# Fitting a minibinder to a STAS/SEC14 domain protein

Our target is a STAS/SEC14 domain-containing protein from Pseudomonadota, possibly a single domain of it.

Target sequence: MDAIYKVEVDPVGNIVRHYLAGFFEPTDVEAYIAARNAAHDKLTCGPNEHVTLVDVRDMKIQQQDIVKAFGGVLADSRHRSRKLAFVVALSLARMQLLRATSSRDAQYFTDPDKAEAWLMAAGDDEAGADAHSGEPQSRVA

Starting minibinder, 88 residues long: MKYTAKELAKLFKELAKAYKEGKVTQDQAVSVGFELFEQAEELGDLIDDELVKQMNELQESAKITANEKDIKELSEEEKEEVIKYLKQ

Predicted complex (target, then binder):
């Protein structure tokens, strides 16, 4: 499956929504970064005041150079969101994501509506996310 | 345990084949698949393109997207038995 990426901004809610799917090559990551930057130019809030939803349910397992490139995207402090939610499938690809995002400022959900609700809530520890509540430990145990 | 990337790719390939042939259950494919993936992560940068391909093929073949509540946990002994089968 070829890479699919989409980045949309809701300036009223200060939400940036990402959809990522398929198998990425380095040029796909570069194009995604450009799309993220263009979307962020549409934000009307101050730097780092937005929240971010990333739907990765349709991602395949990526090559290691791609995992590292996404790690660089997440580490870019100029674009860091106040809250970050991933919507994940219960899959091997999810394990790759969990490793890549282990810096721990993200929450993981299997239900996109719960991810949205958590992003809009006042506190960042309010939601009981299905994936966040120990999903990896449950699979291993 | 230390498997090379080539050894792990073969184990993922044999697990997918065994599942398709009905020789392992979905619980076995999922539980062993996650065990093998954890070992692949220990390789870090030694993970190669063939290993990534075989991991994706297992995920698609065994439909490793099942709800957590539907998958029975295997003991370490049960996982080891499946791995021994795959190596023969």
């Amino acid at each position: 499956m070829d890479a699919i990426y989409k980045v949309e901004v809701d300036p009223v809610g200060n939400i940036v929504r990402h959809y990522l799917a398929g198998f990425f090559e380095p040029t796909d990551v570069e194009a995604y970064i450009a799309a993220r930057n263009a979307a962020h130019d549409k934000l009307t809030c101050g730097p780092n005041e937005h929240v971010t939803l990333v739907d990765v349910r349709d991602m395949k397992i990526q090559q290691q150079d791609i995992v590292k490139a996404f790690g660089g995207v997440l580490a870019d402090s100029r674009h860091r969101s106040r809250k970050l939610a991933f919507v994940v499938a219960l899959s091997l690809a999810r394990m790759q994501l969990l490793r890549a995002t282990s810096s721990r400022d993200a929450q993981y959900f299997t239900d996109p509506d719960k991810a949205e609700a958590w992003l809009m809530a006042a506190g960042d520890d309010e939601a009981g996310a299905d994936a966040h509540s120990g999903e990896p430990q449950s699979r291993v145990a | 345990m230390k498997y090379t990337a080539k050894e792990l790719a073969k184990l993922f390939k044999e697990l997918a084949k065994a599942y398709k042939e009905g020789k392992v259950t979905q619980d076995q494919a999922v539980s062993v698949g996650f065990e093998l993936f954890e070992q692949a992560e220990e390789l870090g940068d030694l993970i190669d393109d063939e290993l990534v391909k075989q991991m994706n093929e297992l995920q698609e073949s065994a439909k490793i997207t099942a709800n957590e509540k539907d998958i029975k946990e295997l003991s370490e002994e049960e996982k080891e038995e499946v791995i021994k089968y795959l190596k023969q």

The site combines loops and helices. On one side, the target offers a loop carrying Lys60, Ile61, Gln62 and Gln63, followed by a helix with Gln64 and Lys68. On the other, Leu90 and Ser91 lead into a helix bearing Leu92, Ala93, Met95, Gln96 and Arg99. The binder meets this surface mainly with its second and third helices.

All structures and outcomes here are computed, so each change in binding is a prediction rather than a measurement. A script picks the mutations, and each mutant is built on and compared with the working design, the best one so far.

## Around the target's Leu92 and Met95

We begin with F37M and L46G, and predicted affinity is higher. In binder helix 2, Phe37 rests against the target's Leu92, Met95 and Gln96. Methionine keeps these partners and also reaches Ile61, perhaps because a flexible chain fits the surface better than a rigid ring. Binder loop position 46 makes no lasting contact before or after, though glycine could ease the turn. Elsewhere, binder Asp49 gains packing on the target's Gln63, while binder Gln59 loses it on Ser91. We cannot divide the credit, and both mutations enter the working design.

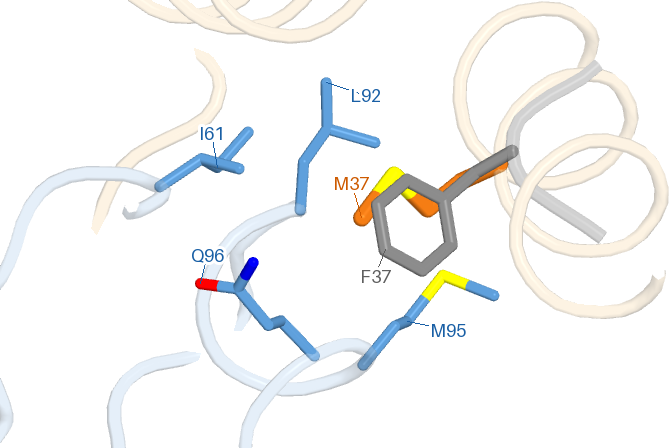
F37M beside target Ile61, Leu92, Met95 and Gln96, with the old side chain gray, the new one orange and the target's residues blue. Here and below, any dashes link polar atoms that lie close in one sampled model; a bond that most other predictions lack is treated as absent in the text.

F12H with L58F is expected to reduce affinity sharply. Binder Phe12 in helix 1 and Leu58 in helix 3 only graze the target's Leu92, yet the mutant cannot be placed reliably on the target. A more polar histidine or a bulkier phenylalanine may upset the binder's own packing, so we keep neither.

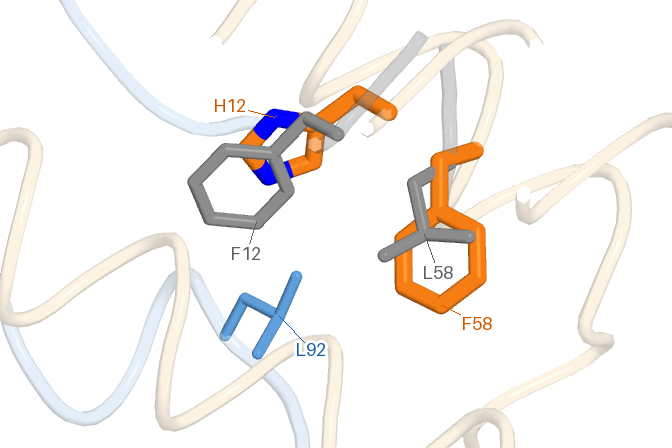
L58F and F12H near target Leu92.

With E38Q and D45S, predicted affinity is essentially unchanged. Position 38 in binder helix 2 brushes the target's Met95 whether charged or neutral. Serine removes the salt bridge between the binder's loop residue Asp45 and the target's Lys68, suggesting that this pairing contributes little. The working design stays as it is.

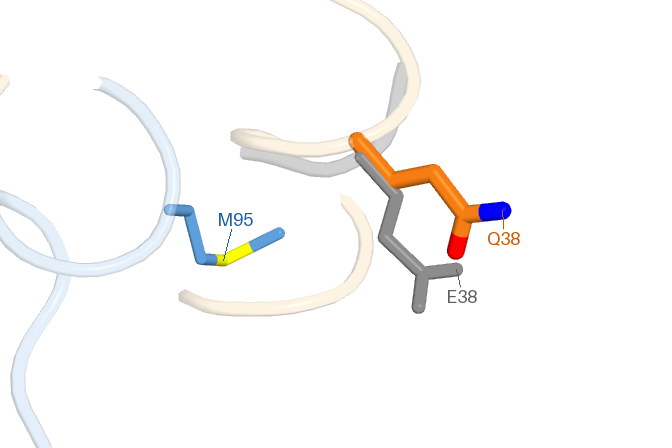
E38Q beside target Met95.

Next come G33A and V52R, for which predicted affinity is far lower. Val52 in binder helix 3 nestles against the target's Ile61, Gln62 and Gln63, where a long, charged arginine may not fit. Gly33 in helix 2 lies just within reach of the target's Leu92, and even an added methyl could crowd it. No dependable complex emerges, and we drop both.

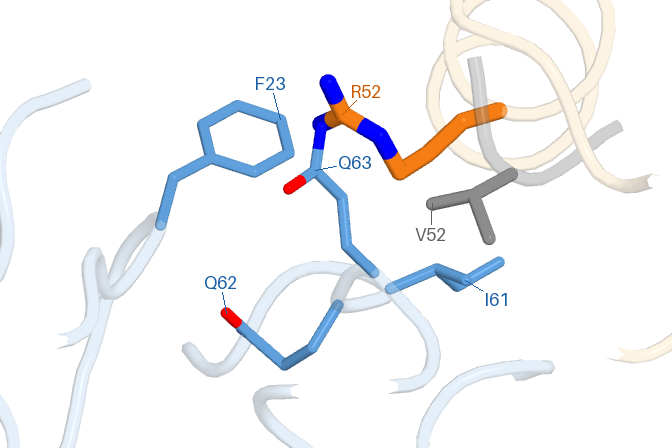
V52R with target Phe23, Ile61, Gln62 and Gln63.

Combining F34L with A66Q is expected to reduce affinity. Phe34 in binder helix 2 covers the target's Ser91, Leu92 and Met95, and leucine lets go of Ser91. Glutamine at binder loop position 66 gains only a faint touch on the target's Leu90. The broad ring probably covers this patch better, and the pair is set aside.

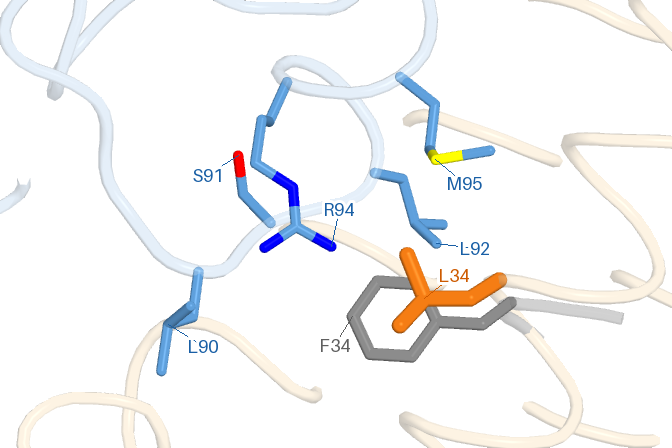
F34L among target Leu90, Ser91, Leu92, Arg94 and Met95.

For Q59L with I64Y, predicted affinity is much lower. Gln59 in binder helix 3 hydrogen-bonds to the backbone of the target's Leu92 and Ala93, something a leucine side chain cannot do. The binder's loop residue Ile64 leans on the target's Ser91 and Leu92, where tyrosine may be too large. Either could explain why the mutant finds no clear placement, and neither is kept.

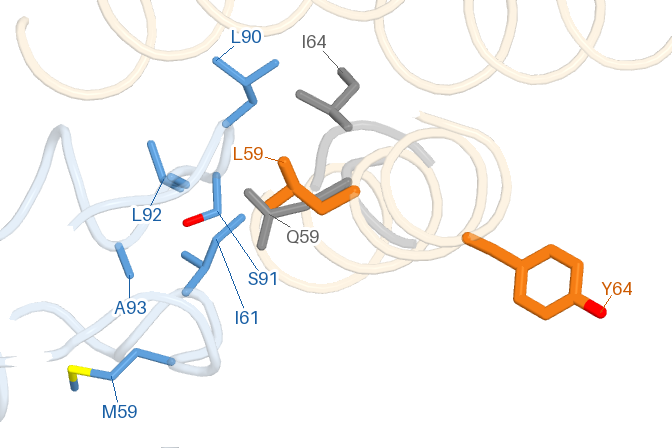
Q59L and I64Y near target Ile61, Ser91, Leu92 and Ala93.

## The helix 2 face and neighbouring charges

F34L returns with E41K, and this pair is expected to reduce affinity greatly. Glu41 in binder helix 2 lies against the target's Arg99 in a salt bridge, so lysine would bring like charges together. The earlier Leu34 mutant still had a defined interface and this one does not. That points toward the charge reversal, although the two also differ at position 66. We discard it.

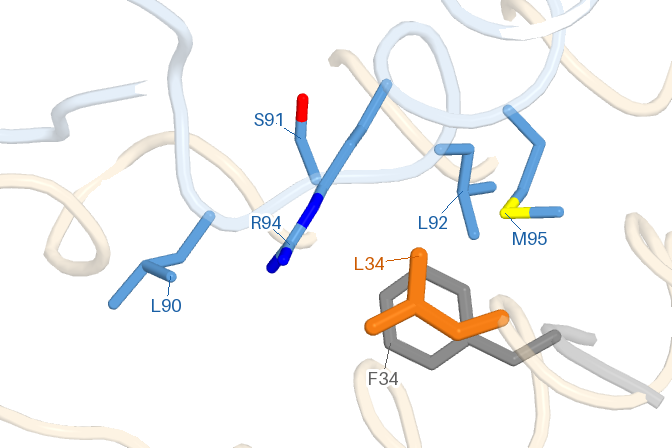
F34L facing target Ser91, Leu92 and Met95.

F34K and D45E give a far lower predicted affinity. Lysine puts a charge where the binder's ring covered the target's Leu92 and Met95, while glutamate lengthens the acid that paired with Lys68. Burying a charge seems the likelier problem, but there is no trustworthy arrangement to inspect. The working design stands.

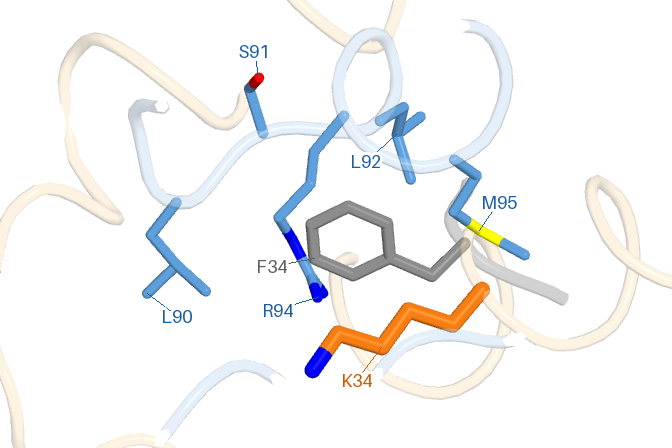
F34K with target Ser91, Leu92 and Met95.

## Between the target's Ile61 loop and Met95

With N56Q and N67M, predicted affinity is sharply lower. Asn56 in binder helix 3 touches the target's Ile61 and hydrogen-bonds to its backbone. Glutamine has the same amide, but an extra methylene may misalign it. The binder's loop residue Asn67 only skims the target's Leu90, though its replacement could matter too. The mutant's position is uncertain, and we leave it behind.

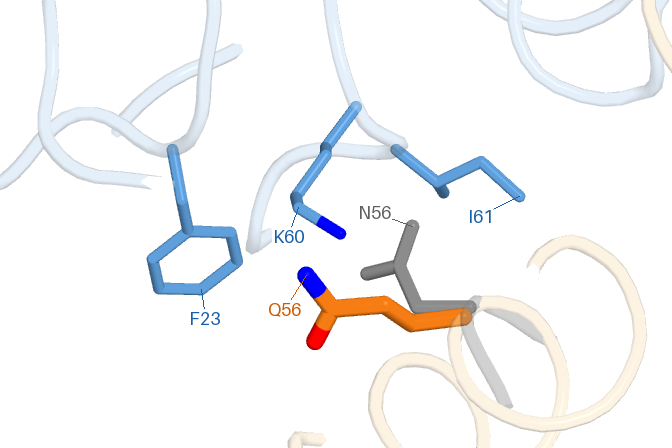
N56Q, overlaid on the earlier design's pose, with target Phe23, Lys60 and Ile61.

M37I together with I47N is expected to reduce affinity substantially. Binder Met37 spans the target's Ile61, Leu92, Met95 and Gln96, and isoleucine, shorter and branched near the backbone, may not follow the same path. Asparagine meanwhile replaces the nonpolar loop side chain that rests on the target's Gln64. No convincing complex results, and neither goes forward.

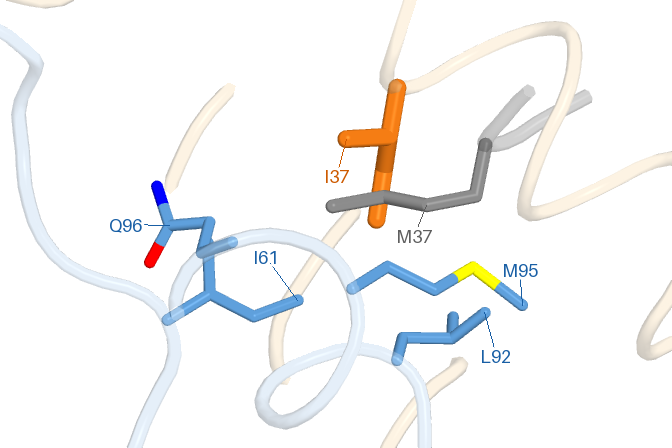
M37I among target Ile61, Leu92, Met95 and Gln96.

Now take E38W and A66G, which are expected to enhance affinity. Where binder Glu38 only brushed the target's Met95, tryptophan settles against it, and aromatic rings are generally good partners for methionine's sulfur. Binder Gly66 comes lightly up to the target's Leu90 and Ser91, where alanine had no steady contact, while binder Ile64 loses its packing on Ser91. Better coverage of Met95 is a plausible reason, though the loop may contribute. Both join the working design.

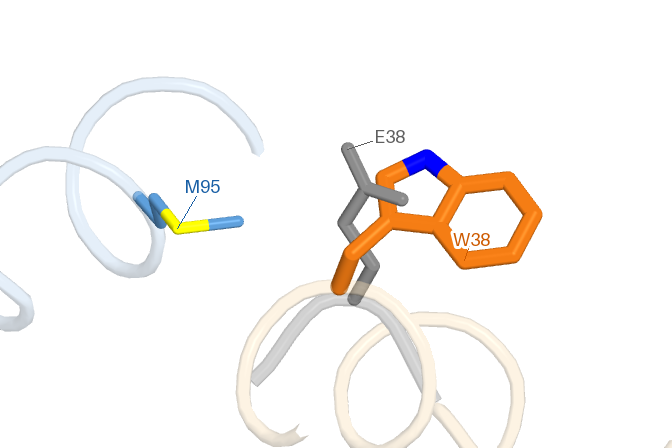
E38W beside target Met95.

Pairing F34K with V52E makes predicted affinity far lower. Both put charges at nonpolar binder positions, one facing the target's Leu92 and Met95, the other its Ile61 loop. Stripping water from those charges would probably be costly, and the mutant has no reliable binding mode. We retain Phe34 and Val52.

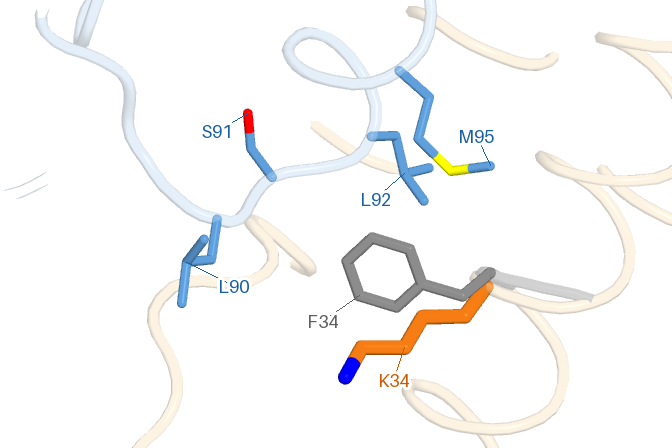
F34K, superimposed on the earlier design's pose, with target Leu90, Ser91, Leu92 and Met95.

E41L and V52S are expected to reduce affinity by a wide margin. Leucine cannot form the salt bridge to the target's Arg99, and small, polar serine offers less surface to Ile61, Gln62 and Gln63. With the complex poorly defined, we cannot say which matters more, and we adopt neither.

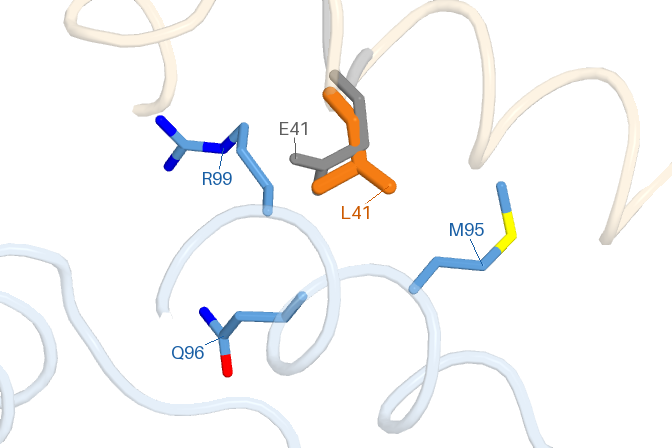
E41L, placed on the earlier design's pose, with target Met95, Gln96 and Arg99.

For I47L and M55F, predicted affinity is much lower. Binder Ile47 meets the target's Gln64, and Met55 in helix 3 meets its Ile61. Both replacements remain hydrophobic, yet no clear placement survives. Shape presumably matters, since leucine moves a branch and phenylalanine stiffens a pliable chain. The working design is unchanged.

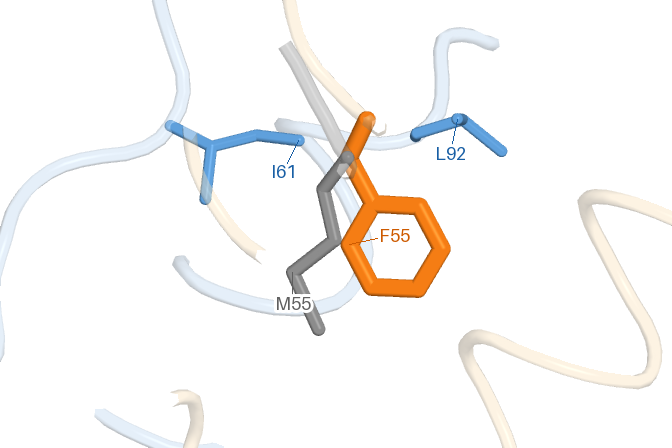
M55F, overlaid on the earlier design's pose, near target Ile61 and Leu92.

M37F with I64V is expected to reduce affinity strongly. In the current working design, Met37 contacts the target's Leu92 and Met95, and restoring phenylalanine adds Gln96. The shorter valine, however, loses binder Ile64's hold on Leu92. Binder Val52 also slips off the target's Gln62, while binder Glu68 picks up Leu90. The result fits a preference for methionine at 37, but the shortened loop residue could equally be responsible. Neither is carried forward.

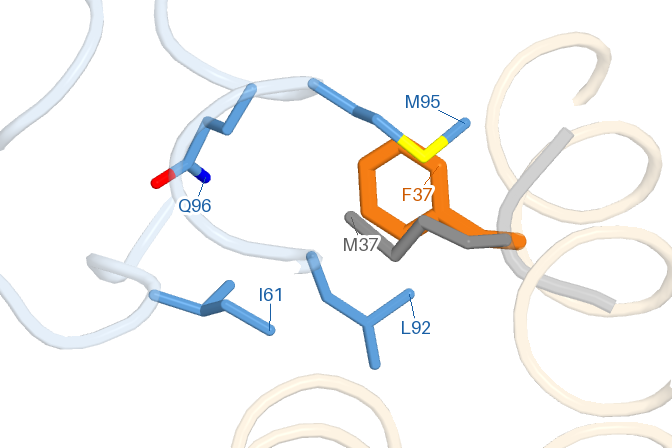
M37F with target Ile61, Leu92, Met95 and Gln96.

## From the Gln63 edge to the centre of the site

With F12Y and D49M, predicted affinity is lower. Binder Tyr12 grazes the target's Leu92 as phenylalanine did, and Met49 in helix 3 lies against Gln63 as aspartate did. These local contacts do not explain the decline, though the salt bridge from binder Glu60 to the target's Lys60 disappears and may play a part. We pass over this mutant.

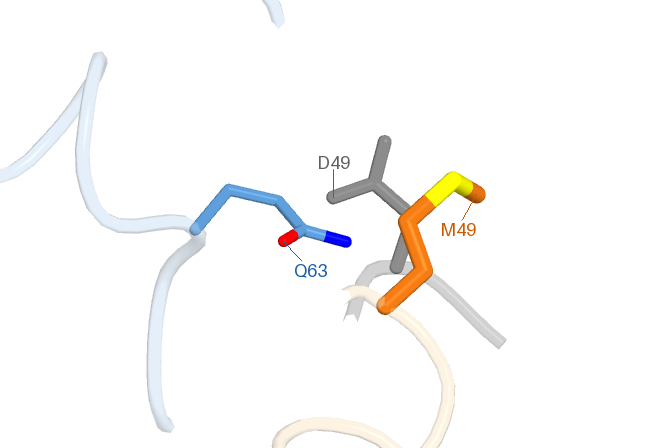
D49M beside target Gln63.

M37Q and W38E are expected to reduce affinity greatly. Binder Gln37 still meets the target's Leu92 and Met95 and even adds a hydrogen bond to the Leu92 backbone, while binder Glu38 stays against Met95. The contacts persist, then, but polar groups are probably poor replacements for methionine and tryptophan on this greasy surface. We keep Met37 and Trp38.

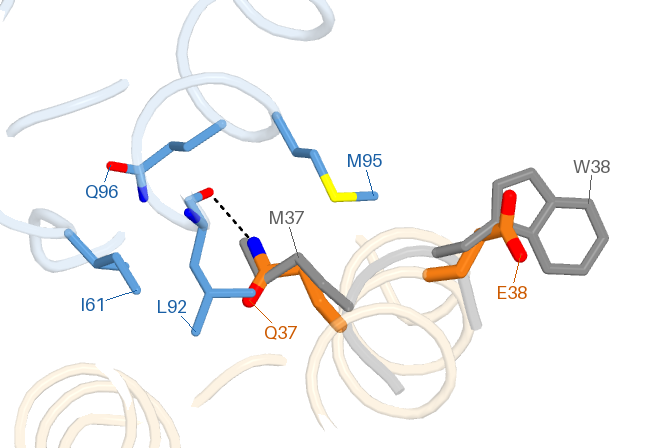
M37Q and W38E near target Ile61, Leu92, Met95 and Gln96.

G33L with N56F gives a far lower predicted affinity. Leucine adds bulk near the target's Leu92 where the binder had no side chain, and phenylalanine cannot reproduce Asn56's hydrogen bond to the target's Ile61 backbone. Either could account for the lack of a credible complex, and both are dropped.

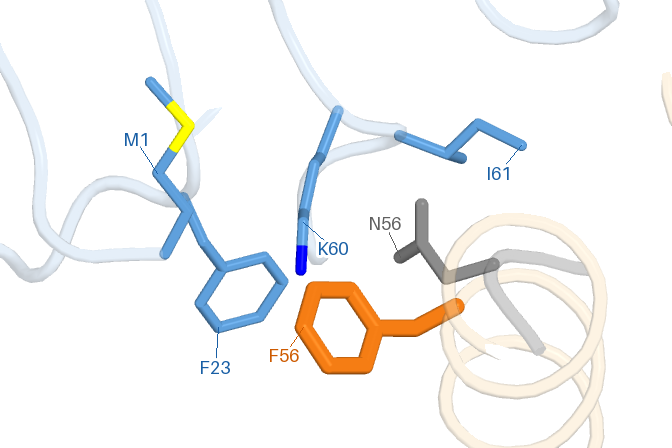
N56F, superimposed on the earlier design's pose, with target Phe23, Lys60 and Ile61.

## The interface as a whole

The best design carries F37M, E38W, L46G and A66G. Its predicted affinity is far higher than that of the starting binder, and its interface is modelled with confidence.

Final sequence: MKYTAKELAKLFKELAKAYKEGKVTQDQAVSVGFELMWQAEELGDGIDDELVKQMNELQESAKITGNEKDIKELSEEEKEEVIKYLKQ

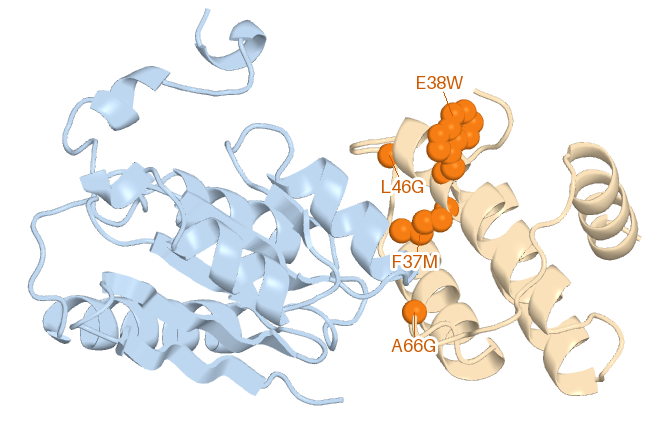
The whole final complex, with the target pale blue, the binder pale orange and the side chains that differ from the start as orange spheres.

So what does this target want? The predictions favor a hydrophobic cover over its Leu92 and Met95: aromatic rings at binder positions 34 and 38 and flexible methionine at 37, supported by Leu58 and Ile64. Along the target's stretch from Ile61 to Gln64, they favor keeping the binder's compact Val52, pliable Met55 and branched Ile47. Glycines at loop positions 46 and 66 accompany the gains, though their separate effects are unknown.

Around this cover, the predictions favor well-placed polar groups. The amides of binder Asn56 and Gln59 hydrogen-bond to the target's backbone, and binder Glu41 and Glu60 pair with its Arg99 and Lys60, respectively. The bridge to the target's Lys68 appears dispensable.

Because the mutations come in pairs, advice about any one position is an inference. Still, the predictions argue against putting polar or charged groups on the hydrophobic face, adding bulk at binder Gly33, removing the acid at 41 or altering the backbone-binding amides. Even a swap between hydrophobic residues deserves caution, since this site appears to care about shape as well as chemistry.